Interviewer: A lone tryptophan sits in this site, on a helix beside the edge of a sheet. The target is a DUF600 family protein from Saccharopolyspora, with this sequence: MTAPLQLSPEQQNELLSDLTLRLVEALPEQGWTKLVLEYRHVGKHIQTSVGLITENNEIQHWDPPAYIWRYFQTLRHGMYTEGQGTWFSIQFTVDQPDTYRVQYNYEVEPKWGTPSAEEFQVDLERYPRTDEHMPAWFREKIS

The starting design is a 63-residue minibinder: NESVVTVTVDGEDYIQYSVPLSPDDYSEGNPDYNVDEVYRFSPEALAALLRKRRRGSDDDDDQ

Computed backbone of the complex, before any changes:
């Protein structure tokens, strides 16, 4: 039996700051203005997108080190609040020279294709939700 | 390019789909996101990172 491990706001910030430094370490020094990571997760279904925005505002392909996606798994797990589930998607942005931005989605169905009903059931088993904290679209996936 | 990989974390297998980033996904004011936080990291931290990259190895002991 594993006790719930909720991350404090300070622990969340430390994790995100470390992630940012790891990303900047892997990125080229120049030729880009913004890195965008999109991470969508339910059950065992994960969908990611990466875009490296150039100075001409074009999206360039770039592959981060594979280990960086684990930061989002750890964060999602640690941000579970008893009876309220956790977020469904996160967008993480690094702007030159020294800014990062974190956006969480707790309420809207992400654009993630069609995860099976099992994925939503697994997610609900791991991160229980009371009726007040279950979005209608989520309920439709498991009914 | 789209791809699919299996990622194992603590003995659990996840299916991870990589898809192209759409400009619509990262536009400012996206209503899909209901929590939004912006941070700055210090100029000193950035400078330290750049010095580390210039050495050509990760030989320091940052914990």
């Amino acid at each position: 039996m594993t006790a719930p491990l909720q991350l404090s706001p300070e622990q969340q910030n430390e994790l995100l700051s470390d992630l940012t430094l790891r990303l900047v370490e892997a990125l080229p020094e120049q030729g880009w203005t913004k890195l965008v990571l999109e991470y969508r997760h339910v059950g065992k279904h994960i969908q990611t997108s990466v875009g490296l925005i150039t100075e001409n505002n074009e999206i360039q392909h770039w592959d981060p080190p594979a280990y960086i996606w684990r930061y989002f798994q750890t964060l999602r797990h640690g941000m579970y609040t008893e009876g309220q589930g956790t977020w469904f998607s996160i967008q993480f942005t690094v702007d030159q020279p020294d800014t990062y931005r974190v956006q969480y989605n707790y309420e809207v169905e992400p654009k993630w294709g069609t995860p099976s009903a099992e994925e939503f059931q697994v997610d609900l088993e791991r991160y229980p939700r009371t009726d007040e904290h279950m979005p209608a679209w989520f309920r439709e996936k498991i009914s | 390019n789209e791809s699919v990989v299996t990622v194992t974390v603590d003995g659990e297998d996840y299916i991870q789909y990589s898809v192209p980033l759409s400009p619509d996904d990262y536009s400012e004011g996206n209503p899909d996101y209901n929590v939004d936080e912006v941070y700055r990291f210090s100029p000193e931290a950035l400078a330290a990172l750049l010095r580390k990259r210039r050495r050509g190895s990760d030989d320091d002991d940052d914990q």

How do they fit together?

Designer: All structures and binding outcomes here are computed, not measured. That tryptophan, W69, touches Q16 on the binder's second strand, which pairs backbone to backbone with target K44 through T48. The binder's third strand pairs along target Y100 through Y104. A long loop between those binder strands crosses the target's sheet, and the binder's helix lies near target V24 and E25.

Interviewer: What does V38I do in the third strand?

Designer: It is expected to make little difference. Valine and the slightly larger isoleucine both rest against target R101, and the extra carbon finds no new partner. The starting design remains the parent sequence, the best so far and the base for the next candidate.

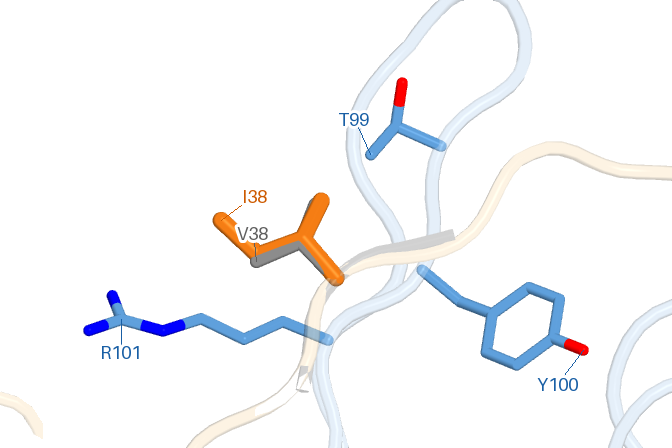
V38I beside target T99, Y100 and R101, with the old side chain gray, the new one orange and target residues blue. The close-ups each come from a single predicted structure, whose polar contacts are dashed; the discussion ignores those that don't recur across predictions.

Interviewer: And Q16M+V19T, in the second strand?

Designer: That candidate is far less likely to bind, by the model, and is dropped. In the parent sequence, Q16 lies against target I46, T48 and W69, while V19 touches target Q47 and pairs with T48. The candidate cannot be placed reliably, so there are no new contacts to show which mutation matters.

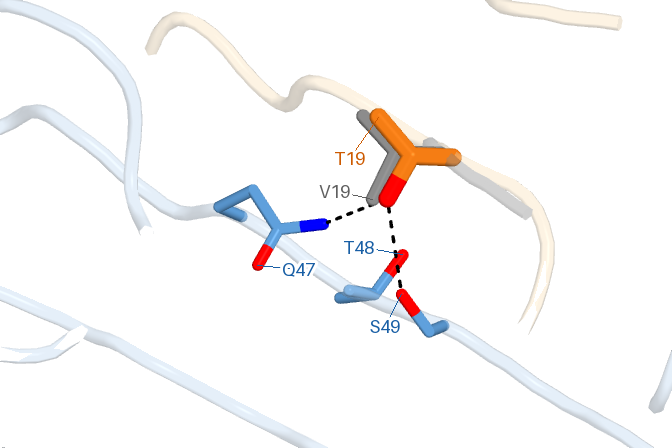
V19T with target Q47, T48 and S49.

Interviewer: What about V35T+R40K, in the third strand?

Designer: The pair is expected to help, and it enters the parent sequence. Binder T35 keeps its backbone pairing with target Y104, trading valine's packing against Y104 and Y106 for a further hydrogen bond to the Y104 backbone. Lysine preserves arginine's salt bridge to target D98. A hydroxyl may suit this exposed strand edge, though neither mutation is tested alone.

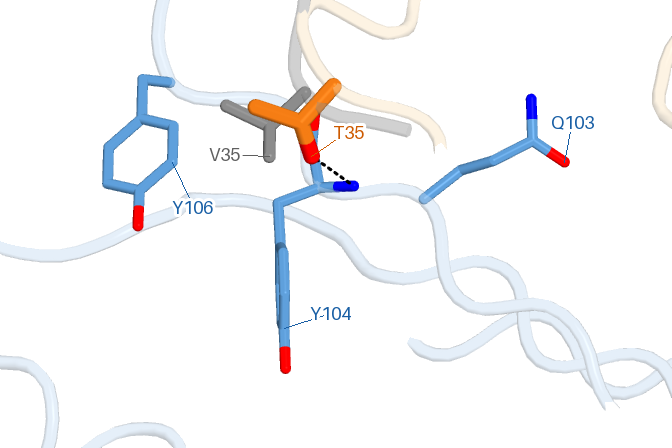
V35T with target Q103, Y104 and Y106.

Interviewer: How does D25E+E37G+K40N+R53K fare?

Designer: It is expected to be a weaker binder and is set aside. Binder positions 25 and 37 keep their contacts, and K53 gains hydrogen bonds to the backbone of target V24 and L27. But N40 swaps the salt bridge with target D98 for a hydrogen bond to T99, and binder N34 loses contacts with target Y106 and E107. The lost charge pair could contribute, as could flexible glycine in a strand.

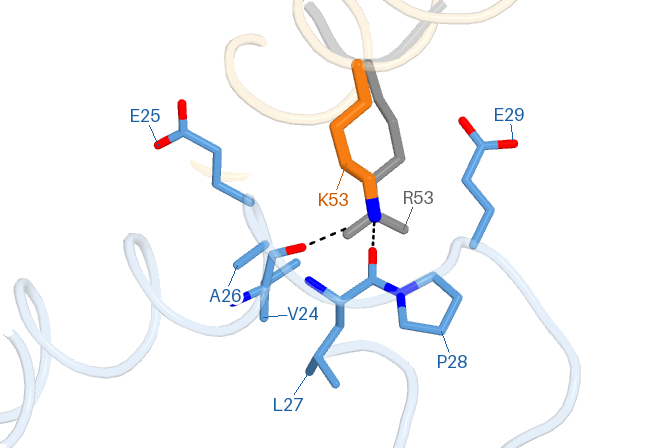
R53K beside target V24 through E29.

Interviewer: What happens with L49Y, in the helix?

Designer: By the model, this candidate is more likely to bind, so it becomes the parent sequence. Leucine only grazes target L21 and E25, whereas tyrosine lies against target Q96 and P97 and hydrogen bonds to Q96. Other contacts come and go, but a ring tipped with a hydroxyl plausibly suits that loop by offering both packing and a polar partner.

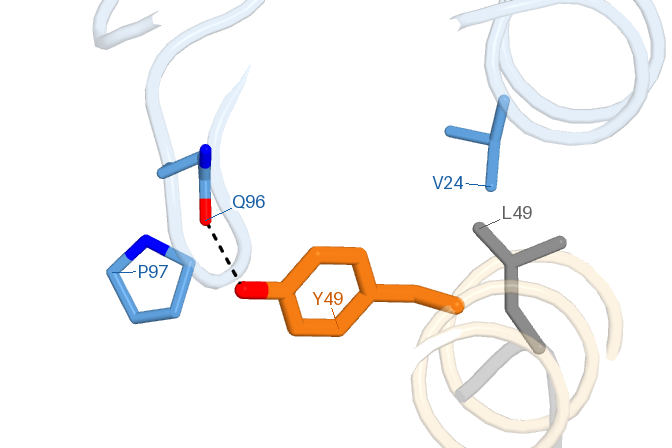
L49Y with target V24, Q96 and P97, the old binder laid onto the new pose.

Interviewer: And Y14F, in the second strand?

Designer: Predicted binding is about the same, so tyrosine stays. Phenylalanine still sits against target H41, K44 and I46, but loses the hydrogen bond to R126 and the contact with Q73. That suggests the hydroxyl is dispensable here.

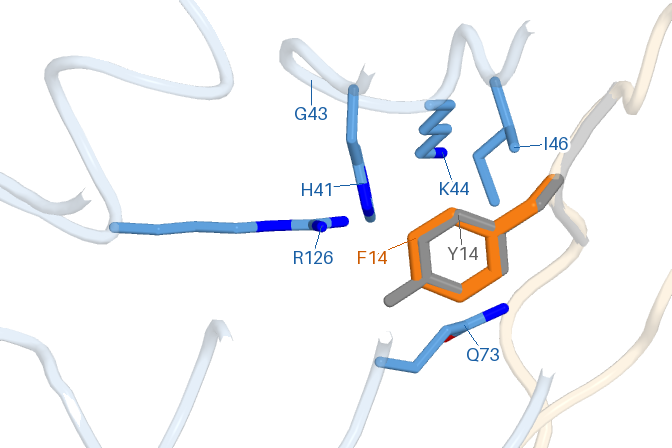
Y14F with target H41, K44, I46, Q73 and R126.

Interviewer: What comes of I15L+E37L+Y39F+A48L?

Designer: Together they are expected neither to help nor to hurt, and none is kept. Binder positions 15, 37 and 39 retain their backbone pairing, which needs no particular side-chain group. F39 adds a contact with target N13, and L48 settles against target V24 and E25, which alanine hardly reaches. Losses elsewhere, including the hydrogen bond from binder S18 to target T48, may offset this.

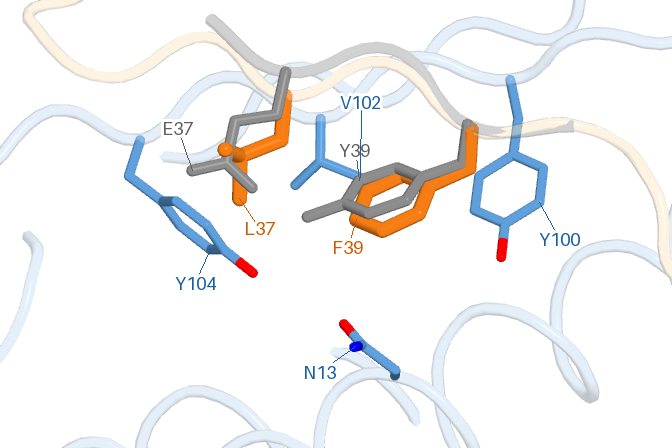
Y39F and E37L with target N13, Y100, V102 and Y104.

Interviewer: How about Q16L+V19N+L21N+D32F?

Designer: It is expected to be a much weaker binder and is discarded. In the parent sequence, Q16 and V19 line the paired strand, L21 covers a largely nonpolar patch around target V36, V50 and I59, and D32 forms a salt bridge with target K111. No dependable arrangement emerges for the candidate. Polar asparagine may fit that patch poorly, but this is only an inference.

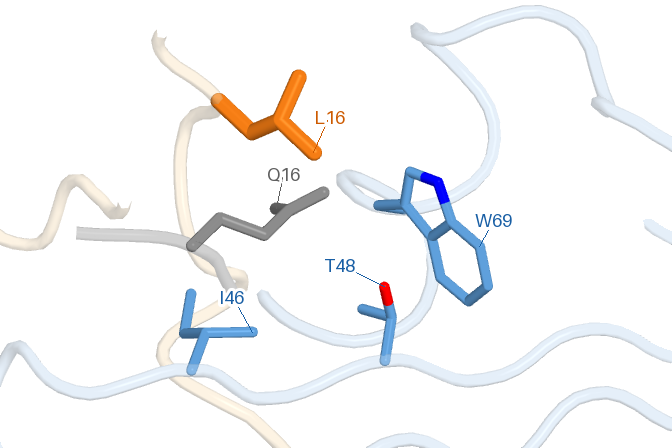
Q16L with target I46, T48 and W69, the candidate laid onto the earlier design's pose.

Interviewer: What does V9F+Y33F+N34D+Y39F do?

Designer: This is expected to be a stronger binder, and all four mutations carry forward. In the first strand, valine scarcely meets the target, while F9 rests on target Q73 and T74. Binder F33 gives up hydrogen bonds to target E38 and S89 but keeps most of its packing, and F39 keeps tyrosine's contacts. D34 still pairs with target Y104, though it brings a negative charge near E107. The added packing at position 9 may outweigh those costs, but its share is not isolated.

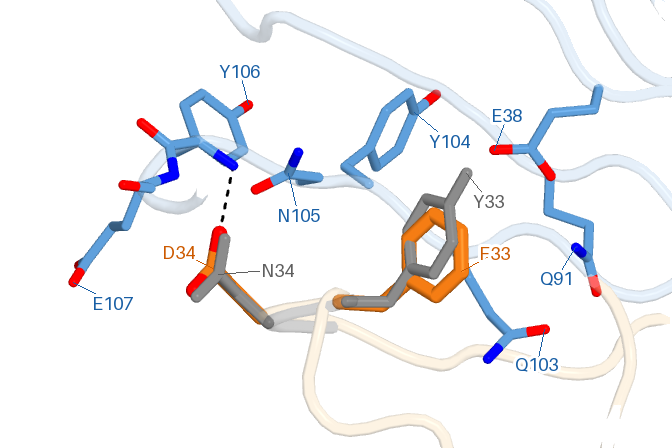
Y33F and N34D with target E38, Q91 and Q103 through E107.

Interviewer: And E12I+E44W?

Designer: That is expected to hurt a great deal, so the parent sequence stands. Isoleucine touches target K44 and R126 but cannot replace glutamate's salt bridge to K44. In the helix, E44 just brushes target L21, and tryptophan finds no lasting partner. Removing an acid beside basic residues is a plausible cost, though either mutation could be responsible.

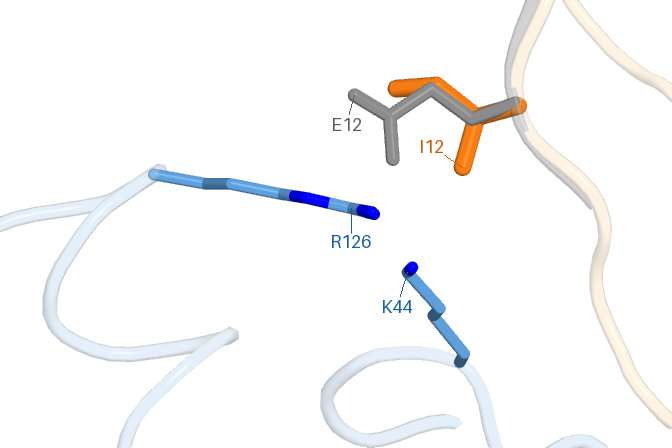
E12I with target K44 and R126.

Interviewer: What about F33W, in the long loop?

Designer: The model makes it less likely to bind, and phenylalanine stays. Tryptophan keeps the same neighbors and adds target S89, yet binder Y17, Y26 and D34 lose contacts with target Q47, I59 and the E107 backbone, respectively. The bulkier ring may be nudging the rest of the interface out of place.

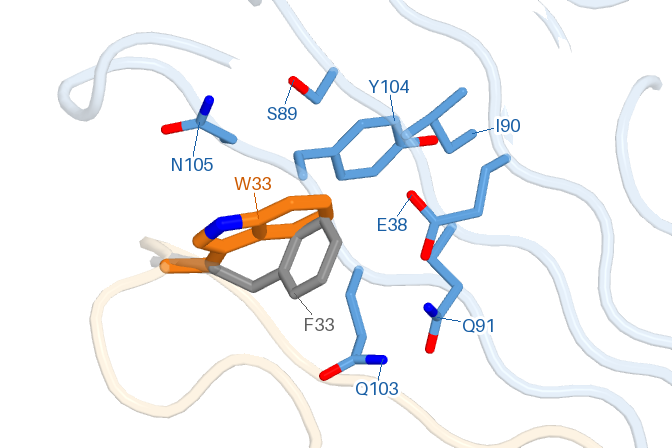
F33W with target S89 through Q91 and Q103 through N105.

Interviewer: How does A45V+R55L turn out, in the helix?

Designer: It is about as likely to bind as the parent sequence, by the model, and is not adopted. Valine adds target T20 to alanine's contact with target L21, without evident benefit. Neither side chain at binder position 55 engages the target consistently.

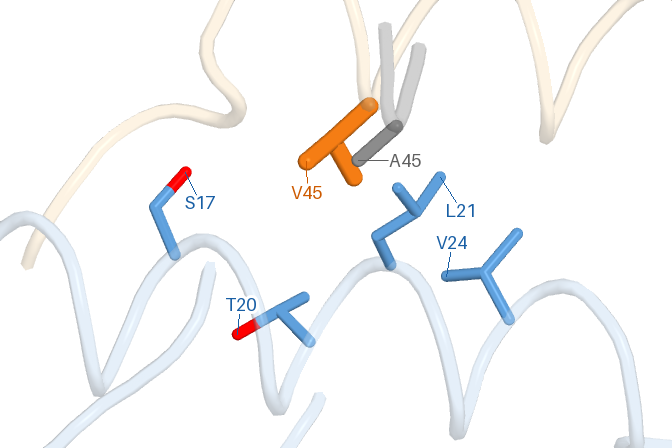
A45V with target S17, T20, L21 and V24.

Interviewer: And F39M+E44Y?

Designer: A far weaker binder is expected, and the pair is dropped. The binder shifts: M39 pairs with target V102 instead of Y100, Y44 meets target D98, and binder D34 loses its pairing with target Y104. The third strand appears to slip out of register. A ring at position 39 may help hold it, but both candidates with an aromatic at position 44 fare badly, so that mutation is also suspect.

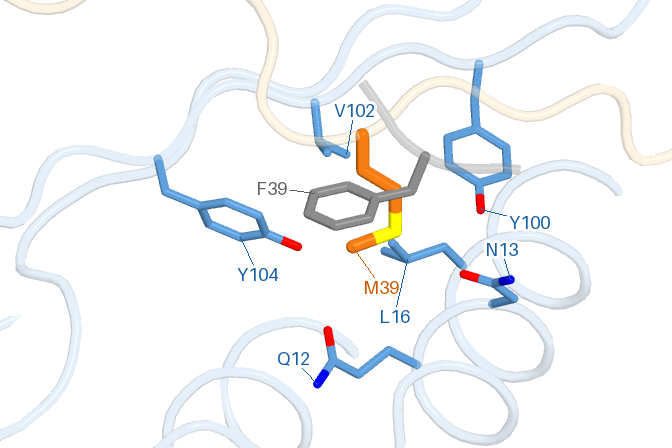
F39M with target N13, Y100, V102 and Y104, the old binder laid onto the new pose.

Interviewer: What follows from F9L+S22D+F41Y+Y49W?

Designer: The set is expected to hurt and is left behind. Binder L9 keeps target Q73 but loses T74, D22 has no stable partner, and Y41 adds a hydrogen bond to the backbone of target P97. W49 leaves target Q96 and P97 for D18, L21 and R22. Binder D25 and R53 also approach like charges, target E38 and R22. Lost packing and repulsion could both contribute.

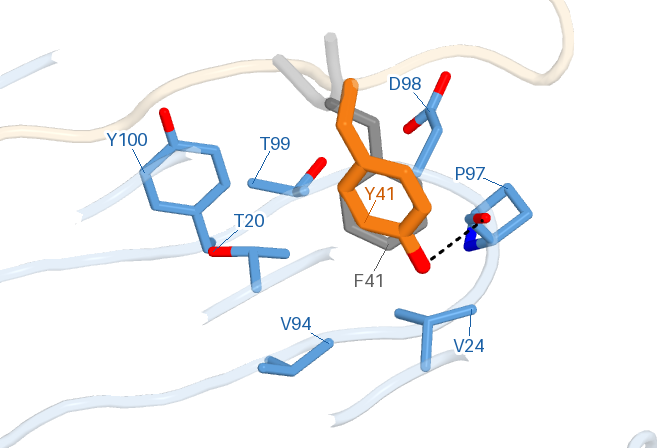
F41Y with target T20, V24, V94 and P97 through Y100.

Interviewer: What about I15W+L21N+D61M+D62S?

Designer: By the model it is much less likely to bind, so nothing is kept. W15 preserves the strand pairing, and the tail positions remain without regular contact. Binder N21 hydrogen bonds to the backbone of target V50 and still touches I59, but loses leucine's packing across V36 and S49 through G51. Both candidates containing L21N fall sharply, which points toward a nonpolar side chain there without proving it.

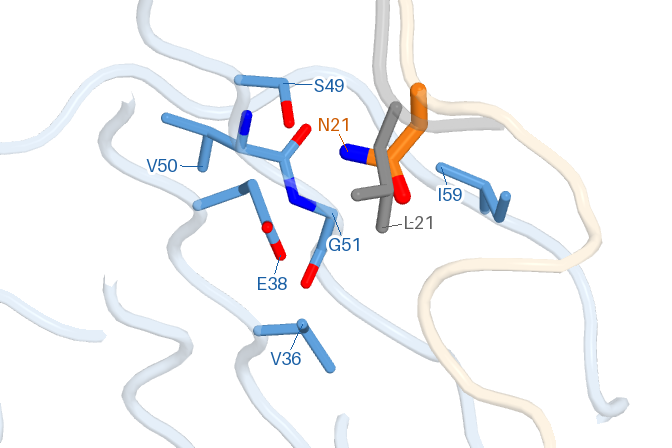
L21N with target V36, S49, V50, G51 and I59.

Interviewer: How does Y14F+D36N compare?

Designer: No real change in binding is expected, and the parent sequence holds. F14 again loses the hydrogen bond to target R126. Binder N36 replaces the salt bridge to target R101 with a hydrogen bond and packing, so a neutral polar partner seems sufficient.

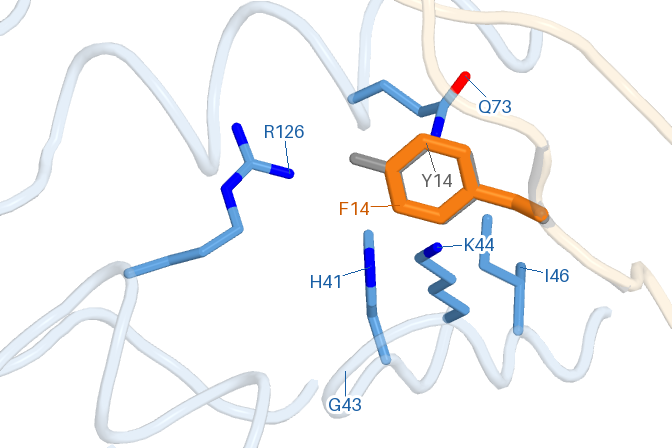
Y14F beside target H41, K44, I46 and R126.

Interviewer: And V19S+D36N?

Designer: It is expected to bind about equally well and is not taken up. N36 again hydrogen bonds to target R101. Serine keeps valine's backbone bonds and exchanges packing against target Q47 for hydrogen bonds to Q47 and S49. Polarity at binder position 19 therefore seems an insufficient explanation for the earlier candidates carrying V19T or V19N, both of which also replace Q16.

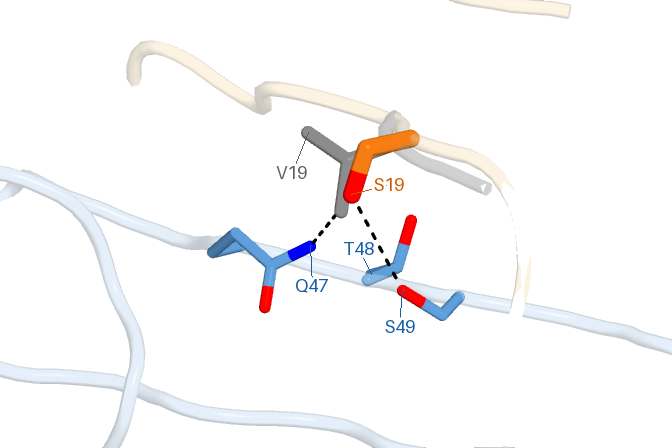
V19S with target Q47, T48 and S49.

Interviewer: Which design comes out best overall?

Designer: The one carrying V9F+Y33F+N34D+T35 in place of valine+Y39F+R40K+L49Y, accumulated through the candidates V35T+R40K, L49Y and V9F+Y33F+N34D+Y39F. It is expected to be a far stronger binder than the start, and its interface is predicted with confidence.

Its sequence is: NESVVTVTFDGEDYIQYSVPLSPDDYSEGNPDFDTDEVFKFSPEALAAYLRKRRRGSDDDDDQ

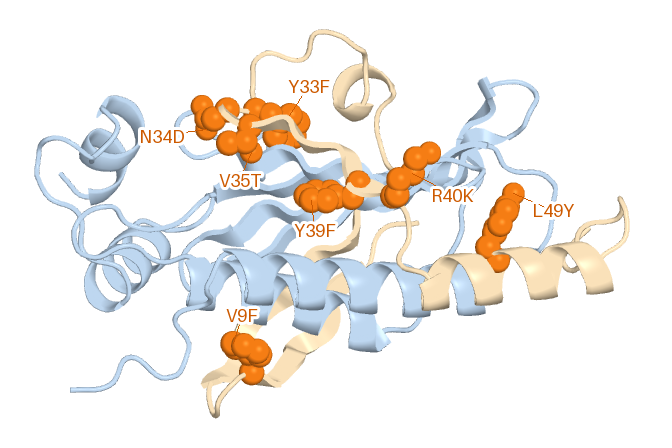
The whole final complex, with the target pale blue, the binder pale orange and side chains that differ from the start as orange spheres.

Interviewer: So what does this target want from a binder?

Designer: The predictions favor backbone pairing along both exposed strands: binder positions 15 to 19 against target K44 to T48, and binder positions 34 to 41 against target Y104 back to D98. Around that frame, they favor tyrosine at binder position 49, reaching target Q96 and P97, which is the only gain traced to a single mutation. At binder position 33 they prefer phenylalanine to tryptophan.

Less certainly, because the mutations come in groups, they favor phenylalanine at 9 against target Q73 and T74, glutamine at 16 beside target W69, leucine at 21 on the nonpolar patch, threonine at 35, and phenylalanines at 39 and 41. They also favor an acid at 12 for target K44 and a base at 40 for target D98.

Binder positions 14, 19, 36 and 38 tolerate phenylalanine, serine, asparagine and isoleucine, respectively. The predictions argue against replacing binder Q16, putting asparagine at 21 or placing a large aromatic at 44, and against adding bulk that disturbs the strand pairing.